# Antibody Fv variants against the Enterococcus universal stress protein

Target, the universal stress protein from Enterococcus: MKESYKKILVAVDGSTASTDAFNEALNIAERNGAKLFILTVVDYKFSLGDPAFINDALKFHLNNAEIELEQLIANSDISKLDYETKIDSGNPKRKIVDYAVETQVDLIIVGSTGKGAVEQAIVGSTTAYVVNHASCNVMVVKP

Starting Fv, with the heavy and light chains each numbered sequentially: VH: QVQLVQSGAEVKKPGASVKVSCKAFGYAFIVYDVHWVRQAPGQGLEWVGWIKPVVGKTNYAQKFQGRVTMTRDTSISTAYMELSRLRSDDTAVYYCARLSISNNALNIWGQGTMVTVSS VL: DIQMTQSPSSVSASVGDRVTIACRASESVGSSLNWYQQRPGKAPQLLIYAASSLQSGVPSRFSGSGSGTDFTLTINSLQPEDFATYYCQQSYSTRFTFGGGTKLEIK

Co-folded model of the target and the binder:
Amino acid sequence: MKESYKKILVAVDGSTASTDAFNEALNIAERNGAKLFILTVVDYKFSLGDPAFINDALKFHLNNAEIELEQLIANSDISKLDYETKIDSGNPKRKIVDYAVETQVDLIIVGSTGKGAVEQAIVGSTTAYVVNHASCNVMVVKP
Amino acid sequence: QVQLVQSGAEVKKPGASVKVSCKAFGYAFIVYDVHWVRQAPGQGLEWVGWIKPVVGKTNYAQKFQGRVTMTRDTSISTAYMELSRLRSDDTAVYYCARLSISNNALNIWGQGTMVTVSS
Amino acid sequence: DIQMTQSPSSVSASVGDRVTIACRASESVGSSLNWYQQRPGKAPQLLIYAASSLQSGVPSRFSGSGSGTDFTLTINSLQPEDFATYYCQQSYSTRFTFGGGTKLEIK
Repeated sequence: MKESYKKILVAVDGSTASTDAFNEALNIAERNGAKLFILTVVDYKFSLGDPAFINDALKFHLNNAEIELEQLIANSDISKLDYETKIDSGNPKRKIVDYAVETQVDLIIVGSTGKGAVEQAIVGSTTAYVVNHASCNVMVVKP
Repeated sequence: QVQLVQSGAEVKKPGASVKVSCKAFGYAFIVYDVHWVRQAPGQGLEWVGWIKPVVGKTNYAQKFQGRVTMTRDTSISTAYMELSRLRSDDTAVYYCARLSISNNALNIWGQGTMVTVSS
Repeated sequence: DIQMTQSPSSVSASVGDRVTIACRASESVGSSLNWYQQRPGKAPQLLIYAASSLQSGVPSRFSGSGSGTDFTLTINSLQPEDFATYYCQQSYSTRFTFGGGTKLEIK
């Protein structure tokens, strides 16, 4: 049994589920005196088009993700935590697992669903992948 | 308009301290790390350190350990850099800059503060 | 700390020329490599981030490439406003470091 967590990763995507996961991660990080790693991954799965369109779309979504993350943090009570933020692009499920390895976190916190999921329907594909492939404990935050 | 505005030029004697301010406008100050970078006349850019405004955590370049202190006042969206035991080779323009999360790069810079240490 | 070495330290070129500036890191920084332009008497400005991504408003004649330890900034069809000093900077480590700079001068 892990007595306390030292490094915690939370993945956020602007959805209600991920905001709930973020707020829970703040509480858990505070209780454990842990460092919090906050990751947003911009998914570009619609990138079947011209490379120029893909590049412009990615820049737009990166800017939006930064604005959303800024608002999330500014509206939170994060003031007592050691934390880092990262915005990455690519396949969310792979990027979350990879960043967890890179940072050597001992807990990953994710919401049960992500953007575009039907409310309360199922555990999202990103969450399922992270649970199955993470090398550390995973907490799934339910609504 | 997103910008960083720094305090005015300073002239100091060797052994003194200087405190440079950097006021943020147009963005949520507590969200972004603030970096300090200096440039001696005719020389390159030299990274001094950073501060995370929300918690006040800092990280300094090895060269400045023990002489630099970075602080902030979140109520007025202002970061500070204090350099102590000044010597003539501390004469430089001191810049503050904001770290962009999406770019992981210094995308907003202050206008710079000239600090002159006269021997 | 990660050392950043730029070459050349200065370059003389004419309007319309193609210029290439190199930056080498003492250890791998992945793609966490940024380029800045500094015109005389001005603060530095972000030019390229993540090795190859152009900052908003940067003309397409600028390009960056490389990963790991070796990086290149290229300026195609040099313009009068491009005569400045260019710095690479790694953002991989929690402690950033800059290259020594490359001054680009009119021939």

All structures and effects on binding described here were computed, and none was measured.

## Heavy CDR-H1 and the target helix

Trial 1 made heavy Val31Met in the starting design, the first parent, and predicted binding was weaker. In the parent, this CDR-H1 valine rested against Glu70 and Ile73 on a target helix. Methionine is also hydrophobic but longer and more flexible, so the site may suit a compact side chain. The variant had no reliable pose in which to check this, and it was dropped.

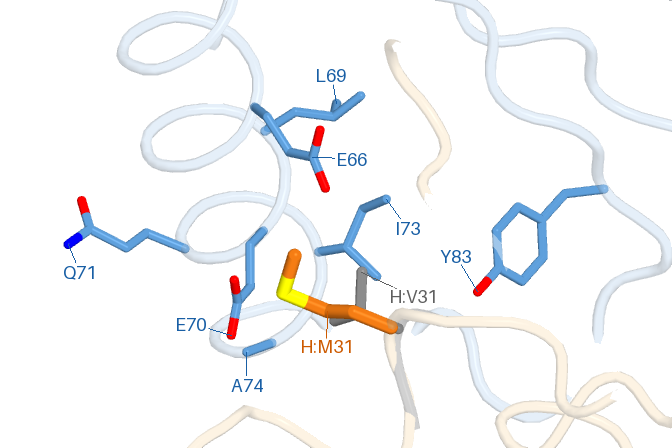
Heavy Val31Met laid onto the parent's pose near target Glu70, Ile73 and Ala74, with the old side chain gray, the new one orange and target residues blue. Only one of the repeated predictions is pictured each time, with dashes for its possible hydrogen bonds; only those that persist from model to model count as bonds in the text.

In trial 2, heavy Tyr32Phe sent computed binding far down. The tyrosine had lain against target Glu66 and Glu70 and hydrogen-bonded to both, whereas the variant could not be placed with confidence. Phenylalanine keeps the ring and lacks only the hydroxyl, which suggests that this acidic face of the helix needed a hydrogen-bond donor as well as a packing surface. Tyrosine stayed.

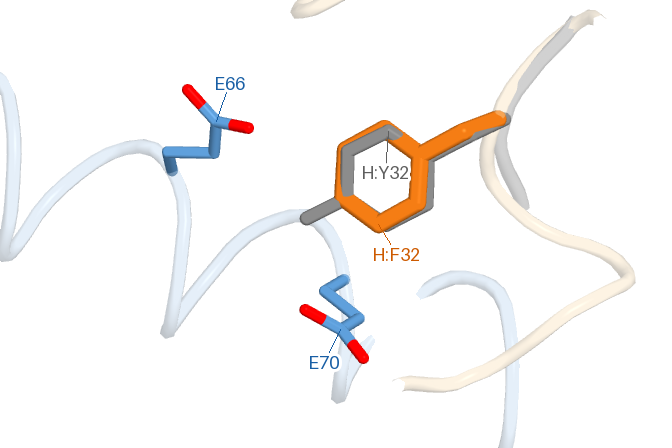
Heavy Tyr32Phe laid onto the parent's pose, with target Glu66 and Glu70.

## Heavy CDR-H2 and CDR-H3 at the target loop and helix

Trial 3 introduced heavy Val55Asn/Ser102Ala, and predicted binding was much stronger. In CDR-H2, Val55 had leaned on target Lys80 and Leu81, while the asparagine hydrogen-bonded to the Leu81 backbone. An amide is a natural partner for the exposed backbone of a loop. In CDR-H3, Ala102 gave up the serine's side-chain hydrogen bond to target Glu66 but kept the backbone one, and it packed against target Leu62 and Glu66 instead of Glu66 and Ile87. Heavy Tyr32 also lost its hydrogen bond to Glu66.

The gain may have come from the new bond to the loop, the nonpolar contact with Leu62, or both, since neither mutation was tried alone. This variant became the parent.

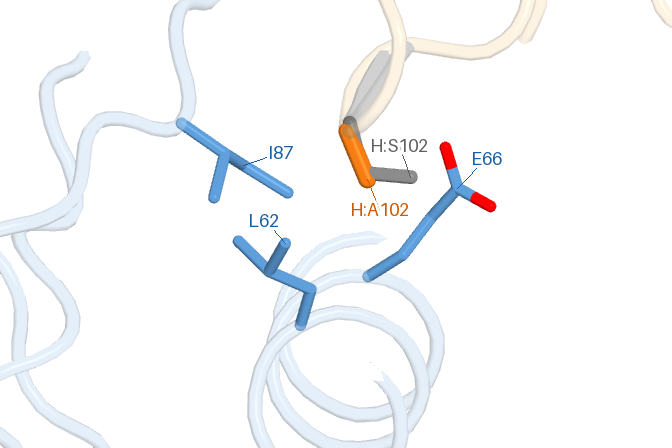
Heavy Ser102Ala with target Leu62, Glu66 and Ile87.

The variant in trial 4, heavy Val54Ile/Asn55Leu, was expected to be a much weaker binder. Heavy Val54 had sat against target Ile78, Ser79 and Tyr83, next to the bond between heavy Asn55 and the Leu81 backbone. Isoleucine added bulk, and a leucine side chain cannot hydrogen-bond. Crowding and loss of that bond were both plausible causes, but no dependable pose emerged. The parent was kept.

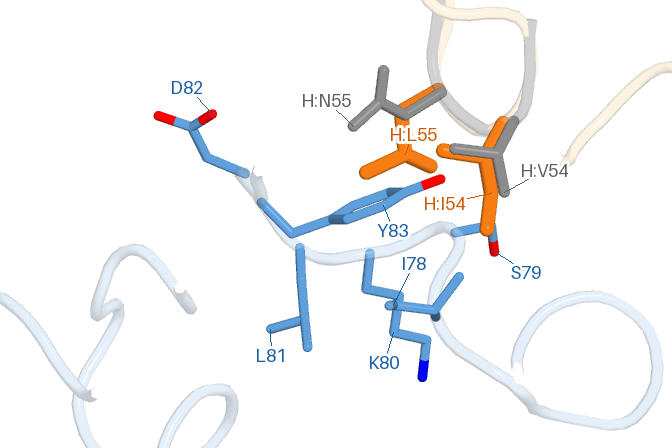
Heavy Val54Ile/Asn55Leu laid onto the parent's pose, with target Ile78 through Tyr83.

## The heavy loops around target Glu66, Glu70 and Tyr83

Trial 5, heavy Val31Lys/Lys52Gly, was predicted to be strongly deleterious. In the parent, heavy Val31 touched target Glu70, Ile73 and Ala74, while Lys52 in CDR-H2 lay against target Tyr83 and hydrogen-bonded to its backbone. The mutations put a long, charged side chain on a partly hydrophobic patch and removed the one that reached the Tyr83 strand. Either could have been costly. The variant's placement was uncertain, and neither mutation was kept.

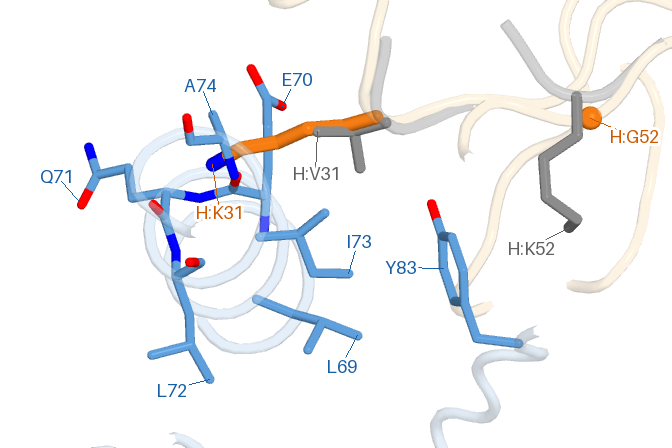
Heavy Val31Lys/Lys52Gly laid onto the parent's pose near target Glu70, Ile73, Ala74 and Tyr83.

With heavy Tyr32Met in trial 6, computed binding went down sharply. The parent's tyrosine still packed against target Glu66 and Glu70 and hydrogen-bonded to Glu70. Methionine offers neither a ring nor a hydroxyl, and it gave no trustworthy pose. Taken with the phenylalanine result, this pointed to the bond to Glu70 as a likely anchor. The parent was unchanged.

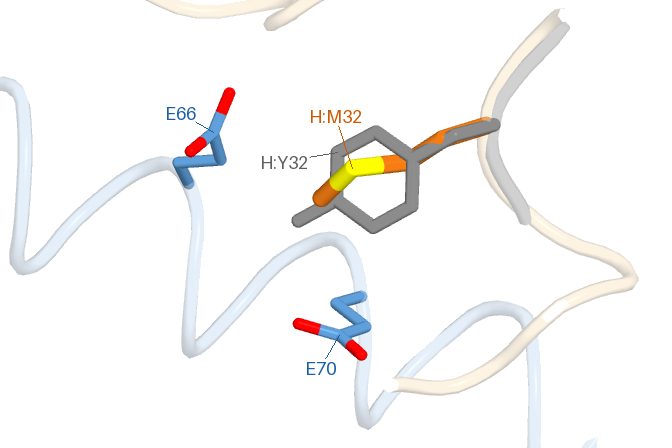
Heavy Tyr32Met with target Glu66 and Glu70.

Trial 7 combined heavy Val31Trp/Tyr32Asn, and predicted binding was far weaker. The original pair had covered the target helix at Glu66, Glu70, Ile73 and Ala74. Tryptophan may have been too large for the valine's place, and asparagine, although a hydrogen-bond donor, was probably too short to reach as tyrosine did. The new contacts could not be modelled reliably, and the variant was discarded.

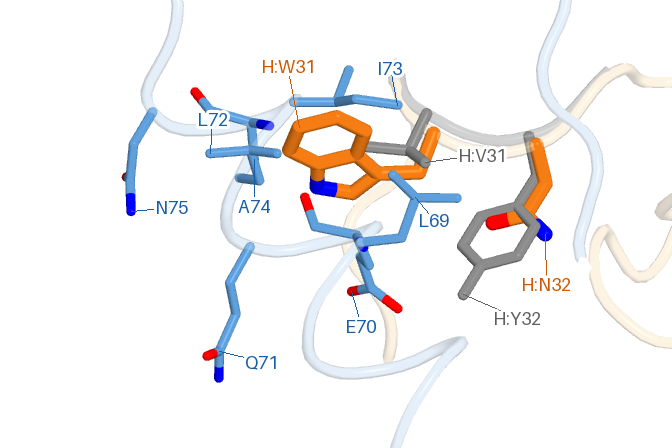
Heavy Val31Trp/Tyr32Asn laid onto the parent's pose, with target Leu69 through Asn75.

Heavy Ile30Glu/Tyr32Asn, in trial 8, was also expected to give a much weaker binder. Ile30 in CDR-H1 had only grazed target Ala74 and Tyr83, so little direct contact was at stake there. Loss of the tyrosine could have been enough to explain the result, although a new negative charge near the acidic helix may have added to it. No convincing pose was found, and the parent stayed.

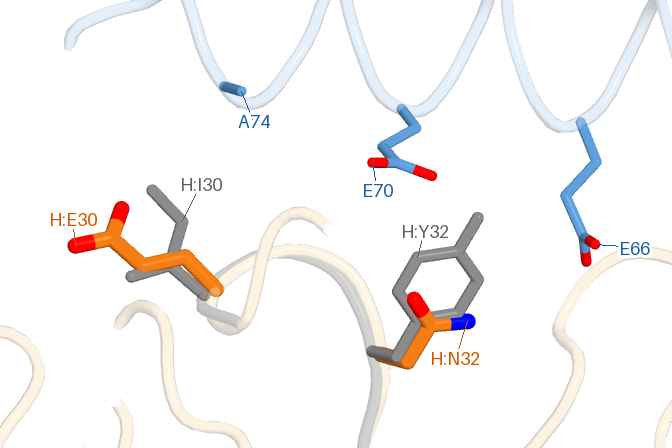
Heavy Ile30Glu/Tyr32Asn laid onto the parent's pose, with target Glu66, Glu70 and Ala74.

Trial 9 made heavy Ala28Asp/Asn55Ile, and computed binding dropped steeply. Ala28 in CDR-H1 had touched target Glu70 and bonded to it through its own backbone, so aspartate would have brought like charges together. Isoleucine at heavy position 55 could not replace the side-chain bond to the target Leu81 backbone. Without a reliable pose or single mutants, the two effects could not be separated. Both mutations were dropped.

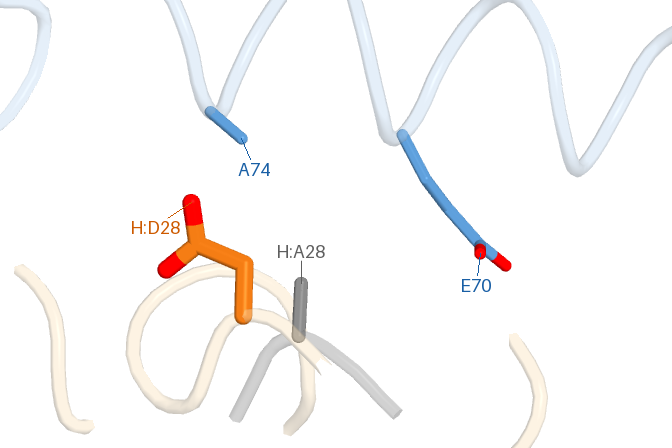
Heavy Ala28Asp with target Glu70 and Ala74.

In trial 10, heavy Tyr32His/Lys57Tyr/Ala102His was predicted to be highly deleterious. It changed every heavy CDR, replacing the tyrosine bonded to target Glu70, the lysine that formed a salt bridge with target Asp82, and the alanine tucked against target Leu62 and Glu66. Histidine may have been too short at position 32 and too bulky at 102. The binding mode was unresolved, no single mutation could be blamed, and the parent was retained.

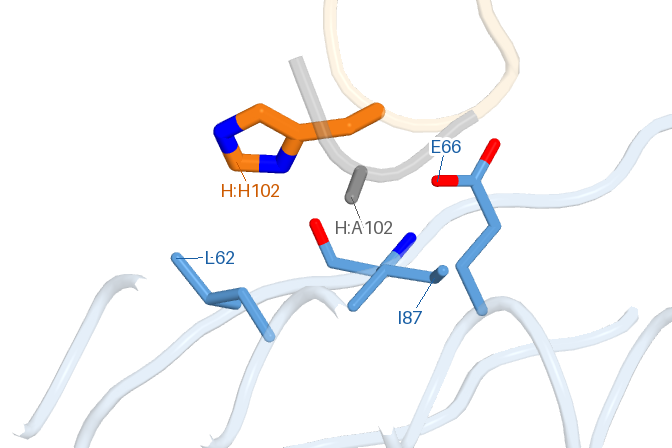
Heavy Ala102His with target Leu62, Glu66 and Ile87.

## Heavy CDR-H2 along target Ile78 to Tyr83, and the flanking contacts

Trial 11 introduced heavy Ala28Thr/Lys57Gln, and computed binding went up. Like alanine, Thr28 packed against target Glu70, but it hydrogen-bonded through its hydroxyl where alanine had used its backbone. Gln57 replaced the salt bridge to target Asp82 with a hydrogen bond. Both new side chains were neutral donors facing carboxylates, though their separate contributions were unknown. The variant became the parent.

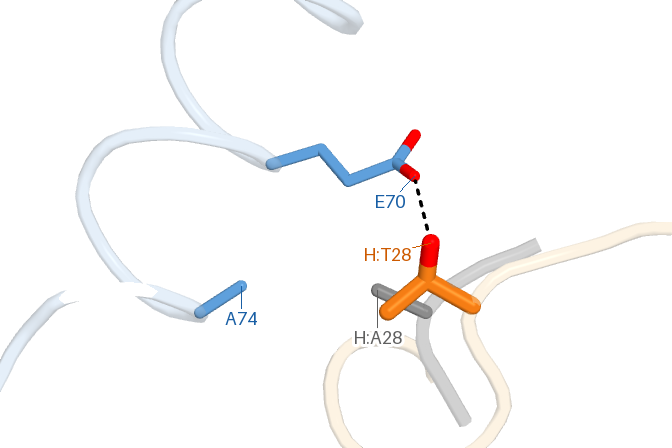
Heavy Ala28Thr with target Glu70 and Ala74.

For heavy Lys52His/Gln57Lys in trial 12, predicted binding was much weaker. Heavy Lys52 had rested on target Tyr83, and Gln57 had bonded to target Asp82; the variant could not be positioned reliably. Earlier parents had tolerated lysine at 57, so the likelier cause was the shorter, more rigid histidine at 52, although this trial did not isolate it. The parent was kept.

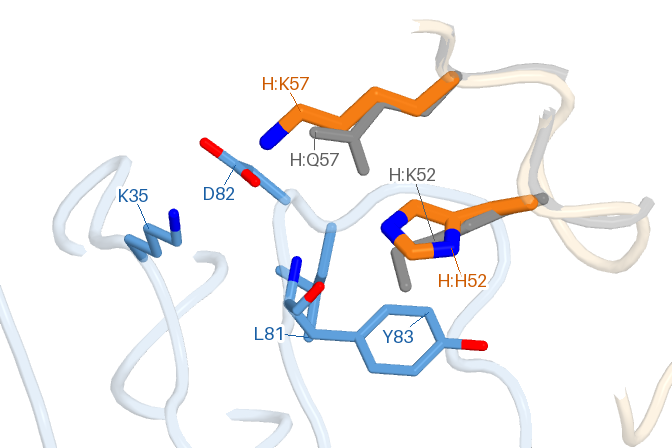
Heavy Lys52His/Gln57Lys laid onto the parent's pose, with target Lys35, Leu81, Asp82 and Tyr83.

Trial 13, heavy Val54Gly, was predicted to be beneficial. Valine had packed against target Ile78, Ser79 and Tyr83, which glycine only brushed. Elsewhere, heavy Asn55 gained contact with Tyr83 and heavy Thr28 with target Ala74, while heavy Val31 lost its packing against Ala74 and heavy Ile101 against target Glu66. The contacts at position 54 did not themselves explain the gain. Glycine's small size or backbone freedom may have let the loop settle more favorably, and it was carried forward.

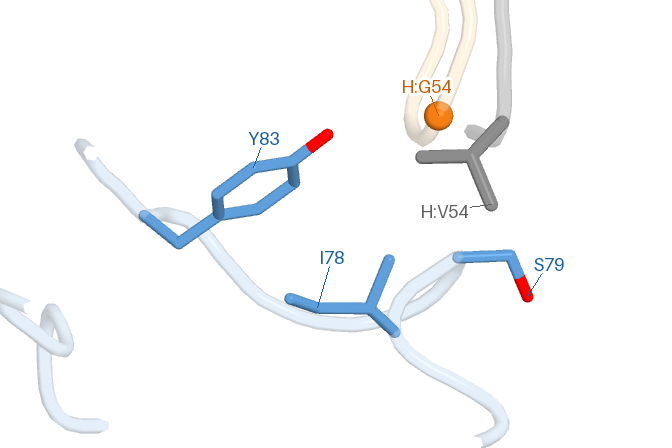
Heavy Val54Gly with target Ile78, Ser79 and Tyr83.

Heavy Gly54Ala/Ser100Thr followed in trial 14, and computed binding went down. Ala54 made contact with target Tyr83, but in CDR-H3 Thr100 scarcely reached target Glu66, to which serine had hydrogen-bonded. The packing that heavy Thr28 and Asn55 had just gained disappeared, although heavy Tyr32 recovered its bond to Glu66. The added methyl group at either position could have disturbed the fit, and neither was kept.

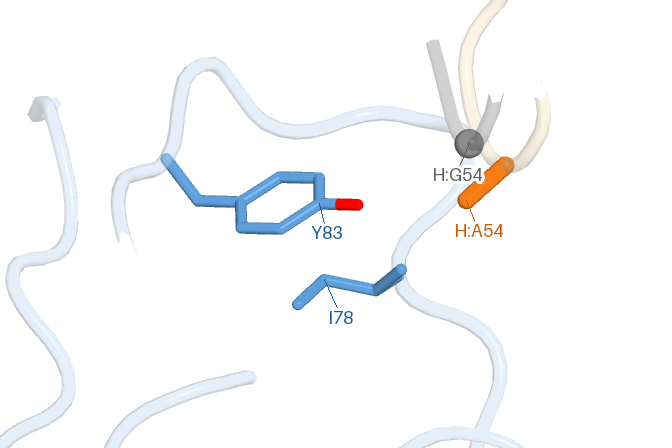
Heavy Gly54Ala with target Ile78 and Tyr83.

## Light CDR-L2 and the heavy contacts at target Glu70 and Asp82 to Glu84

Trial 15 joined heavy Thr28Ala/Lys52Arg with light Leu54Tyr, and the result was expected to be a stronger binder. Back at alanine, heavy position 28 lost its side-chain bond to target Glu70 and its contact with Ala74, but it kept its backbone bond and packing at Glu70. Heavy Val31 touched Ala74 again. Heavy Arg52 lay against target Tyr83 as lysine had, and added a hydrogen bond to its backbone. In CDR-L2, light Tyr54 made the same backbone bond to target Lys59 as leucine.

Arginine's long reach and guanidinium donors offered the most visible explanation, but the credit could not be divided among the mutations. All three passed into the new parent.

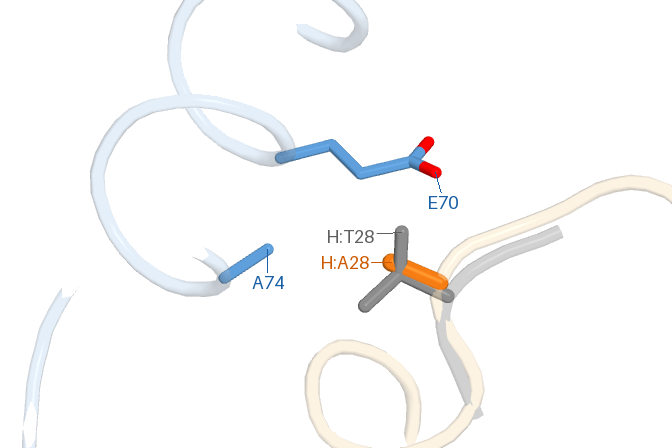
Heavy Thr28Ala with target Glu70 and Ala74.

In trial 16, heavy Gln57Lys was predicted to be roughly neutral. Glutamine had only skimmed target Asp82 and Tyr83 in this parent. Lysine formed a salt bridge with Asp82, and heavy Arg52 gained one with target Glu84, but the new lysine also sat close to target Lys35. Attraction and repulsion may have cancelled. Glutamine was retained.

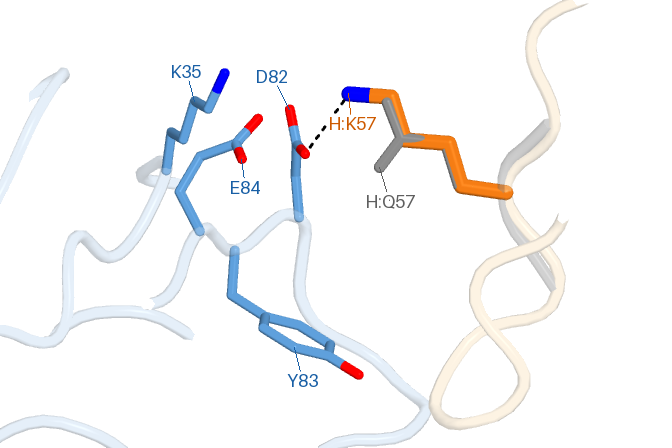
Heavy Gln57Lys with target Lys35, Asp82, Tyr83 and Glu84.

## The whole interface

The best design was the variant from trial 15, whose predicted binding was far stronger than that of the start. It differed from the start by heavy Lys52Arg/Val54Gly/Val55Asn/Lys57Gln/Ser102Ala and light Leu54Tyr.

Its sequence: VH: QVQLVQSGAEVKKPGASVKVSCKAFGYAFIVYDVHWVRQAPGQGLEWVGWIRPGNGQTNYAQKFQGRVTMTRDTSISTAYMELSRLRSDDTAVYYCARLSIANNALNIWGQGTMVTVSS VL: DIQMTQSPSSVSASVGDRVTIACRASESVGSSLNWYQQRPGKAPQLLIYAASSYQSGVPSRFSGSGSGTDFTLTINSLQPEDFATYYCQQSYSTRFTFGGGTKLEIK

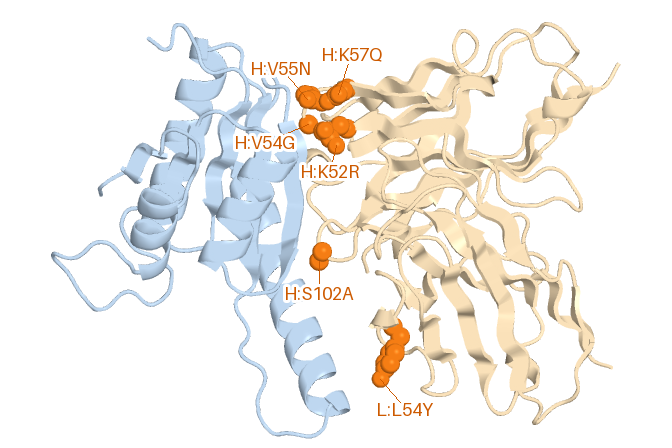
The final complex, with the target pale blue, the binder pale orange and the side chains that differ from the start as orange spheres.

On the target helix, the predictions favored neutral hydrogen-bond donors and compact packing around Glu66 and Glu70. Heavy Tyr32 bonded to Glu70, flanked by Val31 and a small residue, alanine or threonine, at heavy position 28. Glu66 accepted bonds from heavy Ser100 and the backbones of heavy Ile101 and Ala102. Ala102 also touched target Leu62, and Ile101, which was never varied, packed against target Leu69, Thr85, Lys86 and Ile87. Light position 54 reached target Lys59 through its backbone, with no side-chain preference established.

Along the target loop and strand, the predictions favored side chains that bond to the target's backbone: heavy Asn55 at Leu81 and heavy Arg52 at Tyr83, with glycine at heavy position 54. Heavy position 57 accepted glutamine or lysine about equally, so extra salt bridges did not guarantee stronger computed binding.

The clearest changes to avoid were replacing heavy Tyr32, even with phenylalanine, and lengthening heavy Val31. On evidence from combined mutations only, the predictions also disfavored acidic residues at heavy 28 or 30, glycine or histidine at heavy 52, aliphatic side chains at heavy 55, and added bulk at heavy 100 or 102.